Client: A tyrosine on one of the target's helices lies against several loops of my nanobody. The target is an antitoxin Xre/MbcA/ParS-like toxin-binding domain-containing protein from Flavobacterium.

Target sequence: MEERLEDSGLEVHEPAAVYNYMQTRLPDFNFMERLYNLVSLTEDTLAYWLSITPKTIRTYRKNRDLKLKANTKEQIVMLLLLYKHGEELFGDVKTFESWLAAPNISLGGVAPQQFLNTVNGIRLIDNKLTALAFGENA

Starting nanobody: QVQLQESGGGLVQPGGSLRLSCAASGTLSSVYATGWYRQAPGKERELVASIFIFDIINYAESVEGRFTISRDNVKNTLYLQMNSLKPEDTAMYYCRDEYSGSWGQGTQVTVSS

The two are predicted to dock like this:
């Protein structure tokens, strides 16, 4: 009997749901601007996560008619979902970000924030959040 | 699974106001990324307003400044406050959970003298 892949409960693991959020009529600028104001880590960190330069971030923030490449928008949507999960678990964004920045033994001593530059890295870190919620190290 | 129930529609005079509600049962995700849509007779269903996590909001140009989307995560309820209503706002209004793609059954809004 084949075992089905388990959905850990949040939309980060649902490609169809992430795609549906990308297809909402919300302007790309609104996604970028909210993420920028939500993330209190450095601008260099956010640039690393999005695989763009800090100058590009600043350009995006001045363009209300912004059109993001699909992969960049997907990354932004997934980071917002991860942050929502972290906010719910830790009670606030700053506490979640303290966890993101701290070296993590289950990640070989690497801080979770280092993994957030890829879709698979975001999913890995979201799995760690789910494990914390249930008291597991999965 | 999410189930959606709209209410608050009715007949109203031009310039009037209505408040639509959409009660969600099931997972909390139904109120994190949700929207109001409308369909007038003979037209395609169109987005009116949407709300996403962290209060990312957008409005159709035709309703901006007159309609306000909001939600109450404790009650799992999405709201649409409609002010300064016009005859062209006449339509069946639906809420949608953008996570599952589920639709409510709709509530009729009719703006007529």
């Amino acid at each position: 009997m084949e075992e089905r892949l388990e959905d850990s409960g949040l939309e980060v693991h649902e490609p169809a749901a992430v795609y549906n959020y990308m297809q909402t009529r919300l302007p790309d600028f609104n996604f970028m601007e909210r993420l920028y104001n939500l993330v209190s880590l450095t601008e260099d960190t956010l640039a690393y996560w999005l695989s763009i330069t800090p100058k590009t971030i600043r350009t995006y923030r001045k363009n209300r008619d912004l059109k993001l490449k699909a992969n960049t928008k997907e990354q932004i949507v997934m980071l917002l979902l991860l942050y929502k999960h972290g906010e719910e678990l830790f009670g606030d964004v700053k506490t979640f970000e303290s966890w993101l920045a701290a070296p993590n033994i289950s990640l070989g001593g690497v801080a979770p924030q280092q993994f957030l530059n890829t879709v698979n890295g975001i999913r890995l870190i979201d799995n760690k959040l789910t494990a914390l919620a249930f008291g597991e190290n999965a | 699974q999410v189930q959606l129930q709209e209410s608050g529609g009715g007949l109203v005079q031009p310039g009037g106001s209505l408040r639509l509600s959409c009660a969600a049962s099931g997972t909390l995700s139904s109120v994190y990324a949700t929207g109001w849509y409308r369909q007038a007779p003979g037209k395609e269903r169109e987005l009116v307003a949407s709300i996403f996590i962290f209060d990312i909001i957008n409005y159709a140009e035709s309703v901006e400044g007159r309609f306000t989307i909001s939600r109450d995560n404790v009650k799992n309820t999405l709201y649409l406050q409609m002010n300064s209503l016009k005859p062209e706002d006449t339509a069946m209004y639906y809420c949608r959970d953008e996570y599952s793609g589920s639709w409510g059954q709709g509530t009729q809004v009719t703006v007529s003298s």

Consultant: That is Tyr21, numbering sequentially along each chain. The binder's CDR2 does most of the touching, reaching from there to the target's Leu26, Arg34 and Leu80. All structures and binding effects here are computed, not measured. Each variant is made from, and compared with, the best design so far.

Client: In CDR2, Ile56 rests on the target's Leu26, Asn30, Arg34 and Leu80, and Asn58 on its Pro27. True or false: I56F+N58V weakens predicted binding.

Consultant: True, it weakens. No reliable pose emerges, so the new contacts are unknown, and neither edit can be blamed alone.

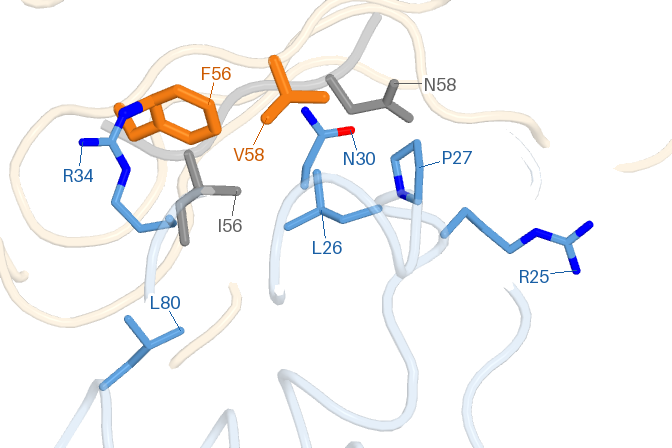
I56F+N58V near the target's Leu26, Pro27 and Arg34, with old side chains gray, new ones orange and target residues blue. Dashes in these pictures mark polar contacts in a single prediction; the text goes by what most predictions agree on, which may be fewer bonds.

Client: Tyr99, in CDR3, lies against the target's Ala17 and Tyr21. Does the I56F+Y99S variant hold on more tightly?

Consultant: Seemingly not; its predicted grip loosens, and its placement is uncertain. Both variants so far share Phe56, which makes it a suspect without isolating it.

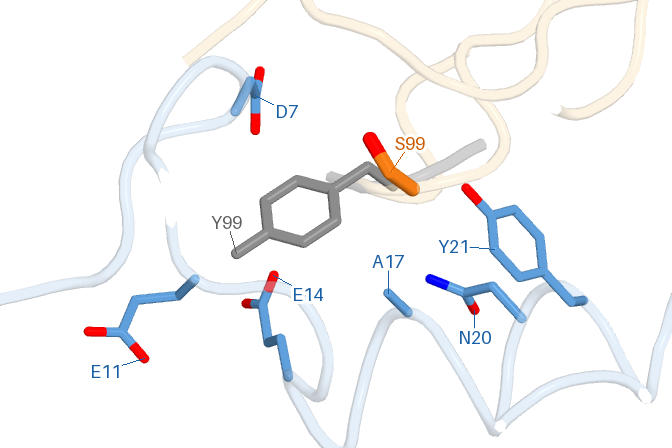
Y99S beside the target's Ala17, Asn20 and Tyr21.

Client: Ile53, in CDR2, touches the target's Leu80 and Leu81. Identify the impact of I53T on binding strength.

Consultant: Predicted strength falls sharply, with no dependable pose. Threonine is smaller and carries a hydroxyl, probably a poor partner for greasy leucines.

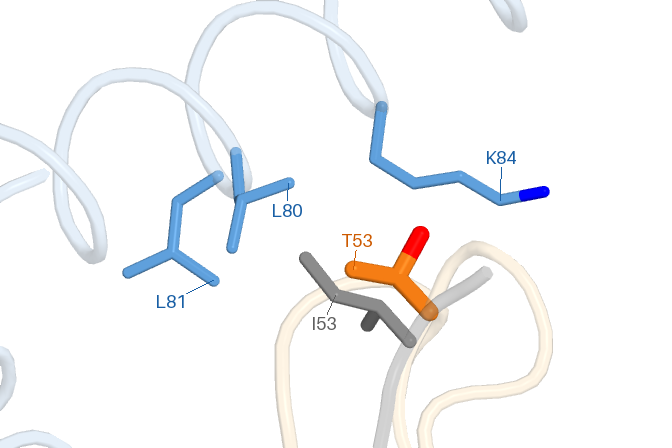
I53T beside the target's Leu80, Leu81 and Lys84.

Client: Phe54 nestles among the target's Arg34, Leu38, Leu80, Tyr83 and Lys84, with a backbone hydrogen bond to Arg34. How would binding shift with F54P?

Consultant: It would likely weaken greatly, and the binder finds no convincing placement. Proline removes the ring and constrains the backbone, and either could undo this fit.

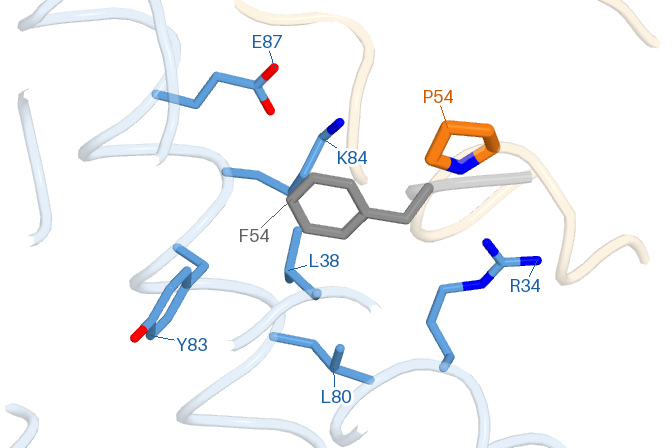
F54P among the target's Arg34, Leu38, Leu80 and Tyr83.

Client: Phe52, also in CDR2, meets the target's Tyr21, Leu26 and Phe31. True or false: F52L makes a weaker binder in the predictions.

Consultant: True, much weaker, with no trustworthy pose. Leucine is still hydrophobic, so its shorter, forked shape may be the trouble.

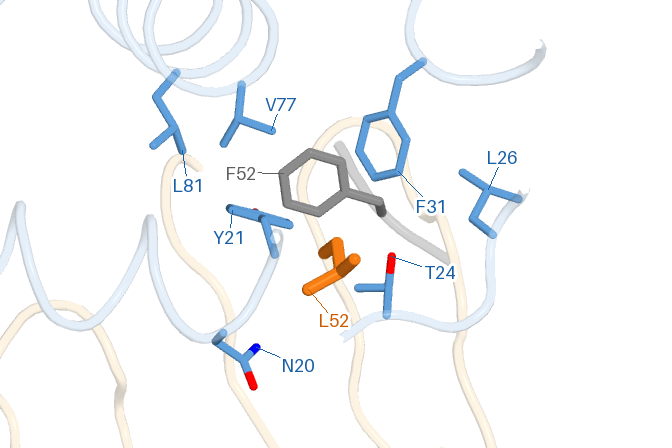
F52L near the target's Tyr21, Leu26 and Phe31.

Client: Back to Ile56, which lies on the target's Leu26, Asn30, Arg34 and Leu80. Does I56T tighten the hold?

Consultant: Seemingly not; the predicted grip is far looser and the pose unresolved. A small polar side chain probably covers this patch poorly.

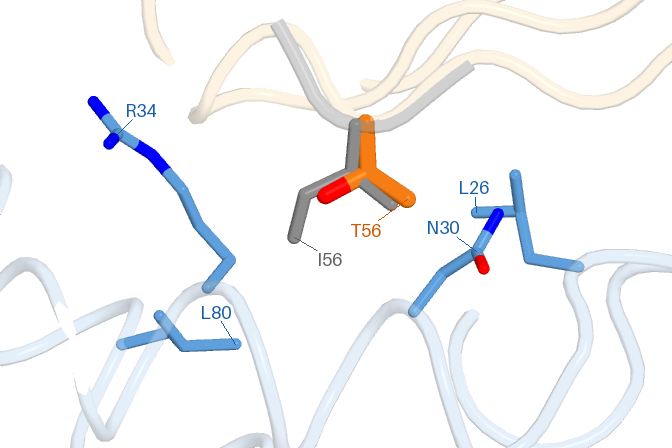
I56T laid onto the earlier design's pose, near the target's Leu26, Asn30, Arg34 and Leu80.

Client: Ile56 still has those neighbors, and Tyr99 still touches the target's Ala17 and Tyr21. Identify the impact of I56L+Y99R.

Consultant: Predicted binding strength increases, making this the best design so far. Leu56 trades the target's Leu80 for Phe31, while Arg99 only grazes its Glu6 and Glu11.

The whole pose shifts. In CDR1, Ser30, Val31 and Tyr32 now reach the target's Lys84, Leu81 and Ala17 respectively. The binder's Ala33 leaves Tyr21, its Leu47 leaves Arg25, and its Phe52 leaves Phe31. Engaging CDR1 may explain the gain, but neither edit can claim it alone.

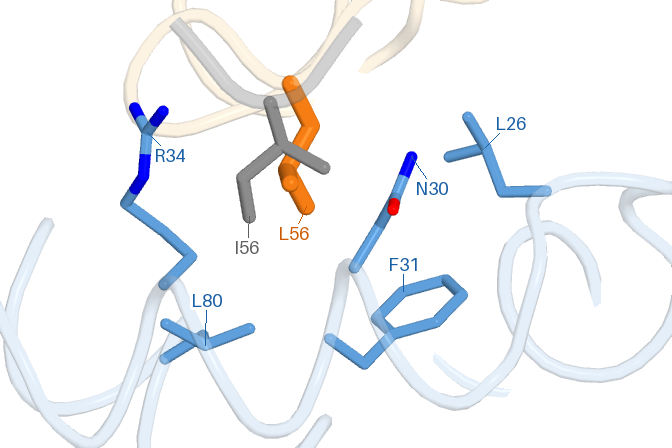
I56L beside the target's Leu26, Asn30, Phe31 and Arg34.

Client: Phe52 now touches the target's Tyr21, Thr24 and Leu26, and Asp55 brushes its Arg34. How would binding shift with F52P+D55N?

Consultant: It would likely weaken severely, and no credible pose appears. Losing the ring to a rigid proline is a plausible cause, though the accompanying edit prevents a firm attribution.

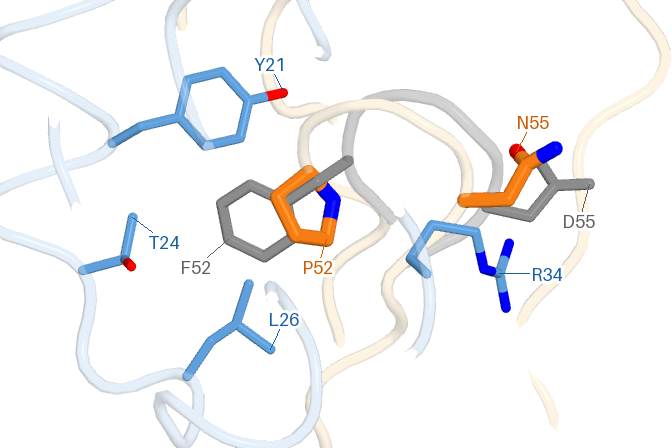
F52P+D55N laid onto the earlier design's pose, near the target's Tyr21, Leu26 and Arg34.

Client: Take that same Phe52, against the target's Tyr21, Thr24 and Leu26. True or false: F52M weakens predicted binding.

Consultant: False, it strengthens, and Met52 joins the best design so far. It keeps Tyr21 and Leu26 and releases Thr24. The contacts alone don't explain the gain; perhaps a flexible, unbranched chain settles more easily here than a rigid ring.

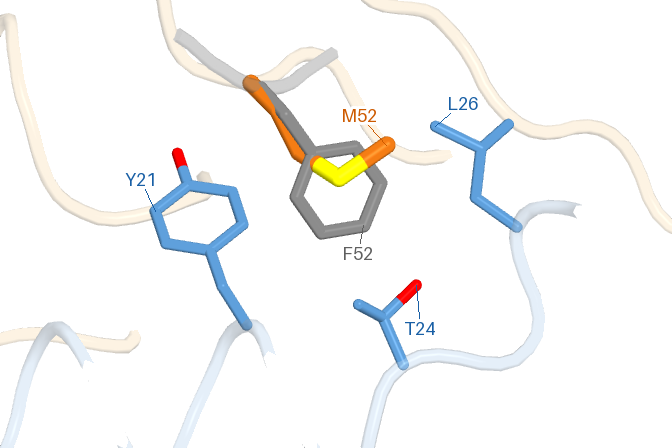
F52M beside the target's Tyr21, Thr24 and Leu26.

Client: Leu56 sits against the target's Leu26, Asn30, Phe31 and Arg34. Does the L56Y variant hold on more tightly?

Consultant: Seemingly not; its predicted grip loosens drastically, and where it sits is unclear. Tyrosine may be too bulky for the space leucine fills.

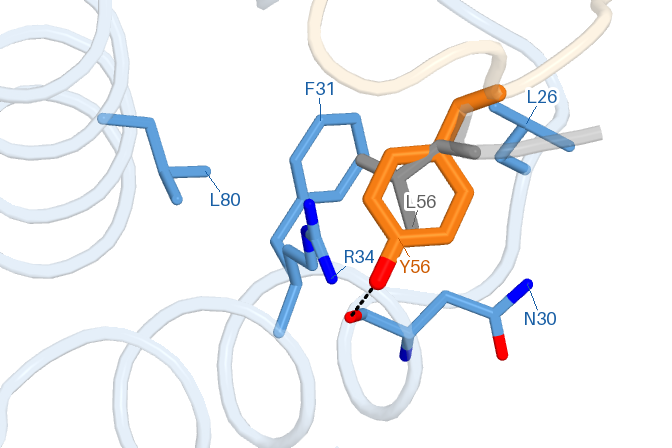
L56Y near the target's Leu26, Asn30, Phe31 and Arg34.

Client: Asn58 now rests on the target's Leu26. Identify the impact of N58R.

Consultant: Predicted strength drops steeply, without a reliable pose. A long, positive side chain may sit badly beside that leucine and the target's nearby Arg25.

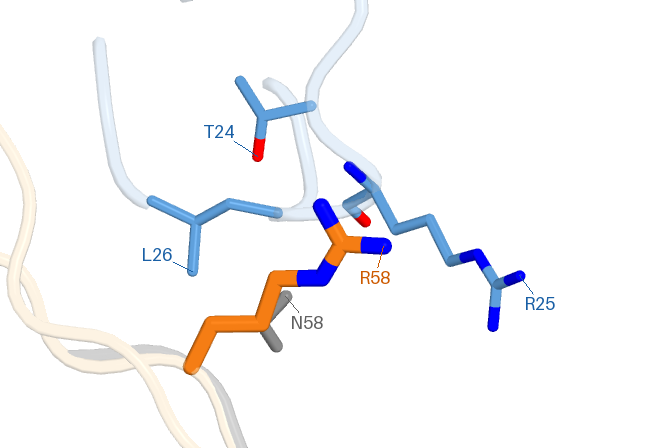
N58R laid onto the earlier design's pose, near the target's Thr24, Arg25 and Leu26.

Client: How would binding shift if Leu56, still on the target's Leu26, Asn30, Phe31 and Arg34, took on L56T?

Consultant: It would likely weaken greatly, again with no settled placement. Threonine fares badly in place of both isoleucine and leucine, suggesting that this position needs more nonpolar surface.

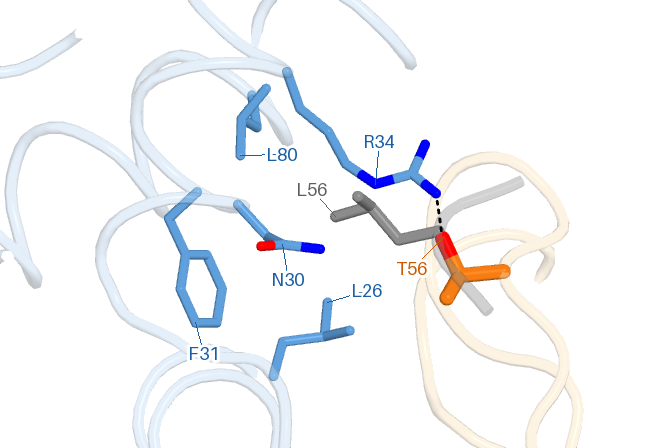
L56T near the target's Leu26, Phe31 and Arg34.

Client: With Leu56 starting from those same contacts, true or false: L56F weakens predicted binding.

Consultant: True, by a wide margin. Yet Phe56 keeps leucine's partners and adds the target's Leu80. The binder's Met52 and Asn58 pick up Thr24, and its Tyr59 gains a backbone hydrogen bond to Arg25. Meanwhile its Tyr32 loses Ala16, Met52 loses Leu26, and Ile53 loses Lys84. The ring may push its neighbors out of place, which would fit the poor showing of every aromatic variant here.

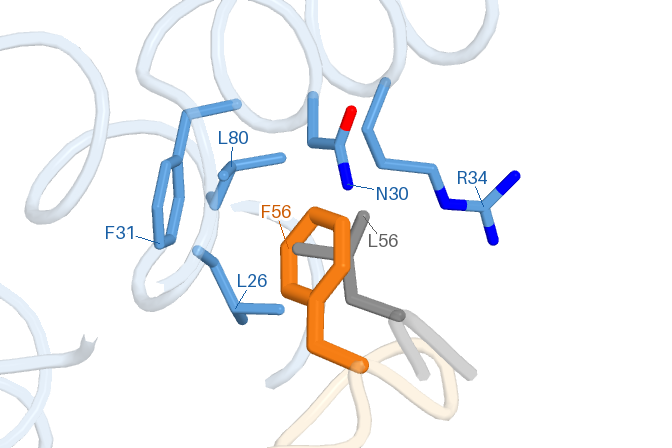
L56F among the target's Leu26, Phe31, Arg34 and Leu80.

Client: Tyr32 covers the target's Ala16 and Ala17 and hydrogen-bonds to the Ala17 backbone. Does Y32D give a tighter hold?

Consultant: Seemingly not; the predicted grip loosens. Asp32 only skims the target's Ala17 and Tyr21. Alanines leave a helix surface open for a broad ring, which a short, charged side chain probably cannot replace.

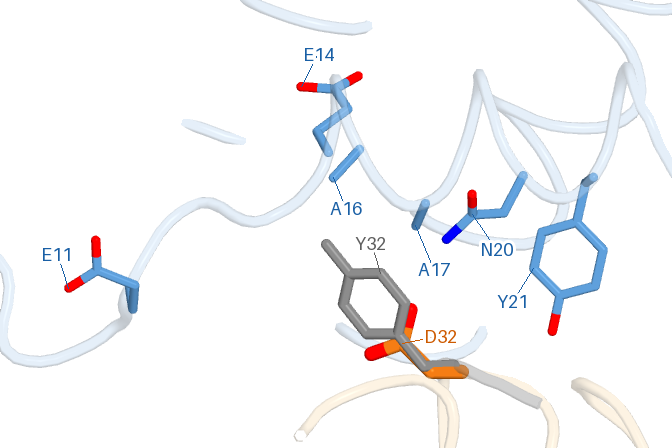
Y32D near the target's Ala16, Ala17 and Tyr21.

Client: Met52 touches the target's Tyr21 and Leu26. Identify the impact of M52I.

Consultant: Predicted strength decreases greatly. Ile52 keeps those partners and adds the target's Phe31, while the binder's Leu56 slips off Asn30. Those small differences hardly explain the size of the loss. Together with the earlier leucine variant, it suggests that branched aliphatic chains fit poorly here.

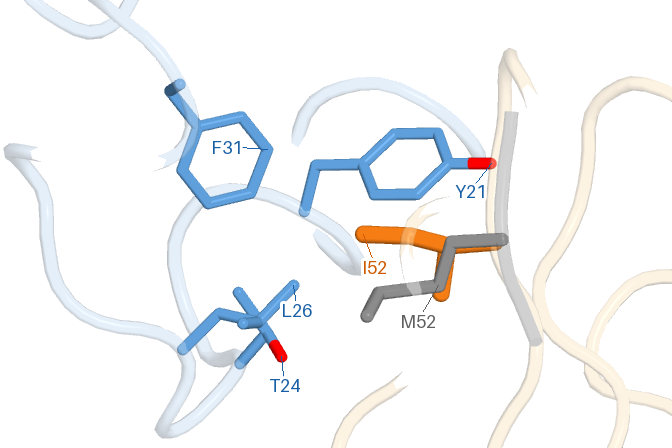
M52I beside the target's Tyr21, Leu26 and Phe31.

Client: Asp55 now has no lasting contact with the target. How would binding shift with D55F?

Consultant: It would probably not shift appreciably, so Asp55 stays. Phe55 just brushes the target's Arg34, apparently leaving the ring little to bury itself against.

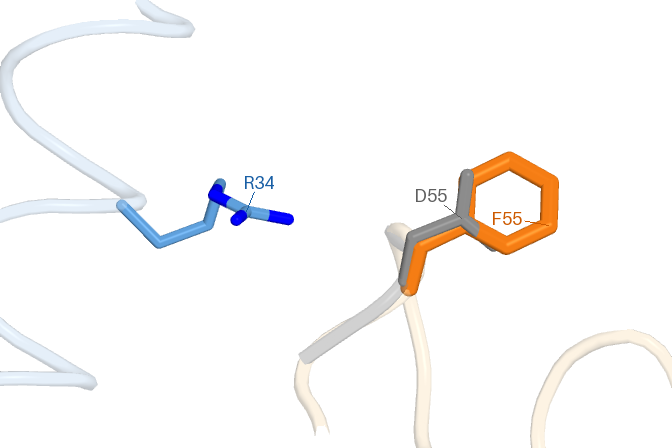
D55F near the target's Arg34.

Client: Tyr32 still covers the target's Ala16 and Ala17, with its hydrogen bond, and Arg99 lightly touches its Asp7. True or false: Y32I+R99N weakens predicted binding.

Consultant: True, considerably. Ile32 meets the target's His13 and Ala17, and Asn99 hydrogen-bonds to His13. Losing the tyrosine's ring and hydroxyl could matter, as could losing a positive charge near acidic target residues. This variant cannot separate them.

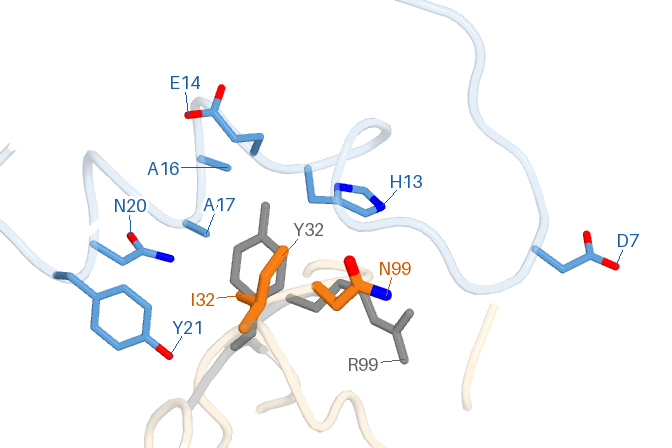
Y32I+R99N near the target's Asp7, His13, Ala16 and Ala17.

Client: Val31 has a backbone hydrogen bond to the target's Tyr21. Does the V31Y variant hold on more tightly?

Consultant: Seemingly yes; predicted binding strengthens, and the edit is kept. Tyr31 retains that bond and lies against the target's Glu11, Leu81, Lys84, His85 and Glu88, hydrogen-bonding to Glu88 and the His85 backbone. A long ring with a polar tip probably suits this mixed surface, much of which valine cannot reach.

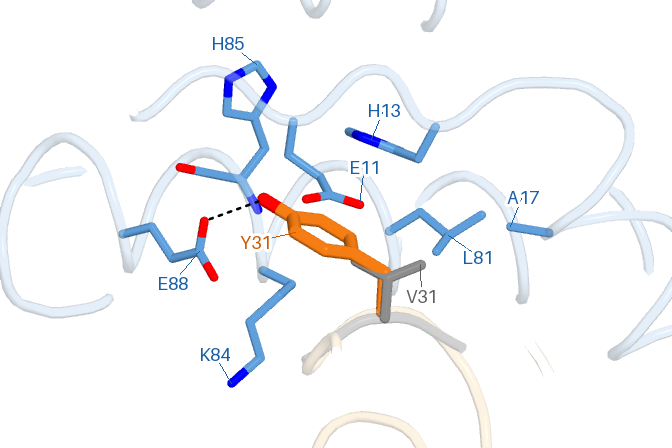
V31Y among the target's Glu11, Leu81, Lys84, His85 and Glu88.

Client: Which design is best overall?

Consultant: The one carrying V31Y+F52M+I56L+Y99R. Its predicted binding is far stronger than the starting design's, and its interface is modelled with confidence.

Final sequence: QVQLQESGGGLVQPGGSLRLSCAASGTLSSYYATGWYRQAPGKERELVASIMIFDLINYAESVEGRFTISRDNVKNTLYLQMNSLKPEDTAMYYCRDERSGSWGQGTQVTVSS

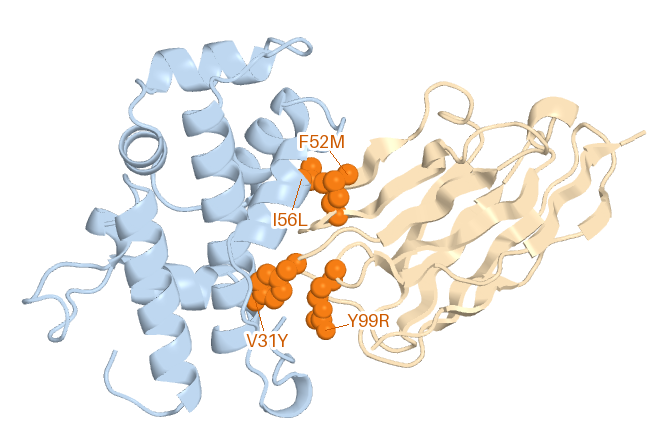
The whole final complex, with the target pale blue, the binder pale orange and side chains that differ from the start as orange spheres.

Client: So what does this target want from a binder?

Consultant: The predictions favor a closely fitted hydrophobic CDR2. That means flexible Met52 against the target's Tyr21 and Leu26, Ile53 against its Leu80 and Leu81, and Phe54 between its Arg34 and Tyr83. Position 56 appears to need a medium-sized aliphatic chain, such as leucine beside the target's Phe31.

In CDR1, they favor tyrosines: Tyr31 reaching the target's His85 and Glu88, and Tyr32 covering its Ala16 and Ala17. At the edge, the binder's Ser30 hydrogen-bonds to Glu88 and its Arg99 forms a salt bridge with Glu11, though neither contribution is isolated. Position 55 seems to matter little.

On the binder, the predictions argue against aspartate at 32, leucine or isoleucine at 52, threonine at 53 or 56, proline at 54, aromatic rings at 56 and arginine at 58. In CDR2 especially, they appear to reward a matching shape more than extra bulk or added contacts.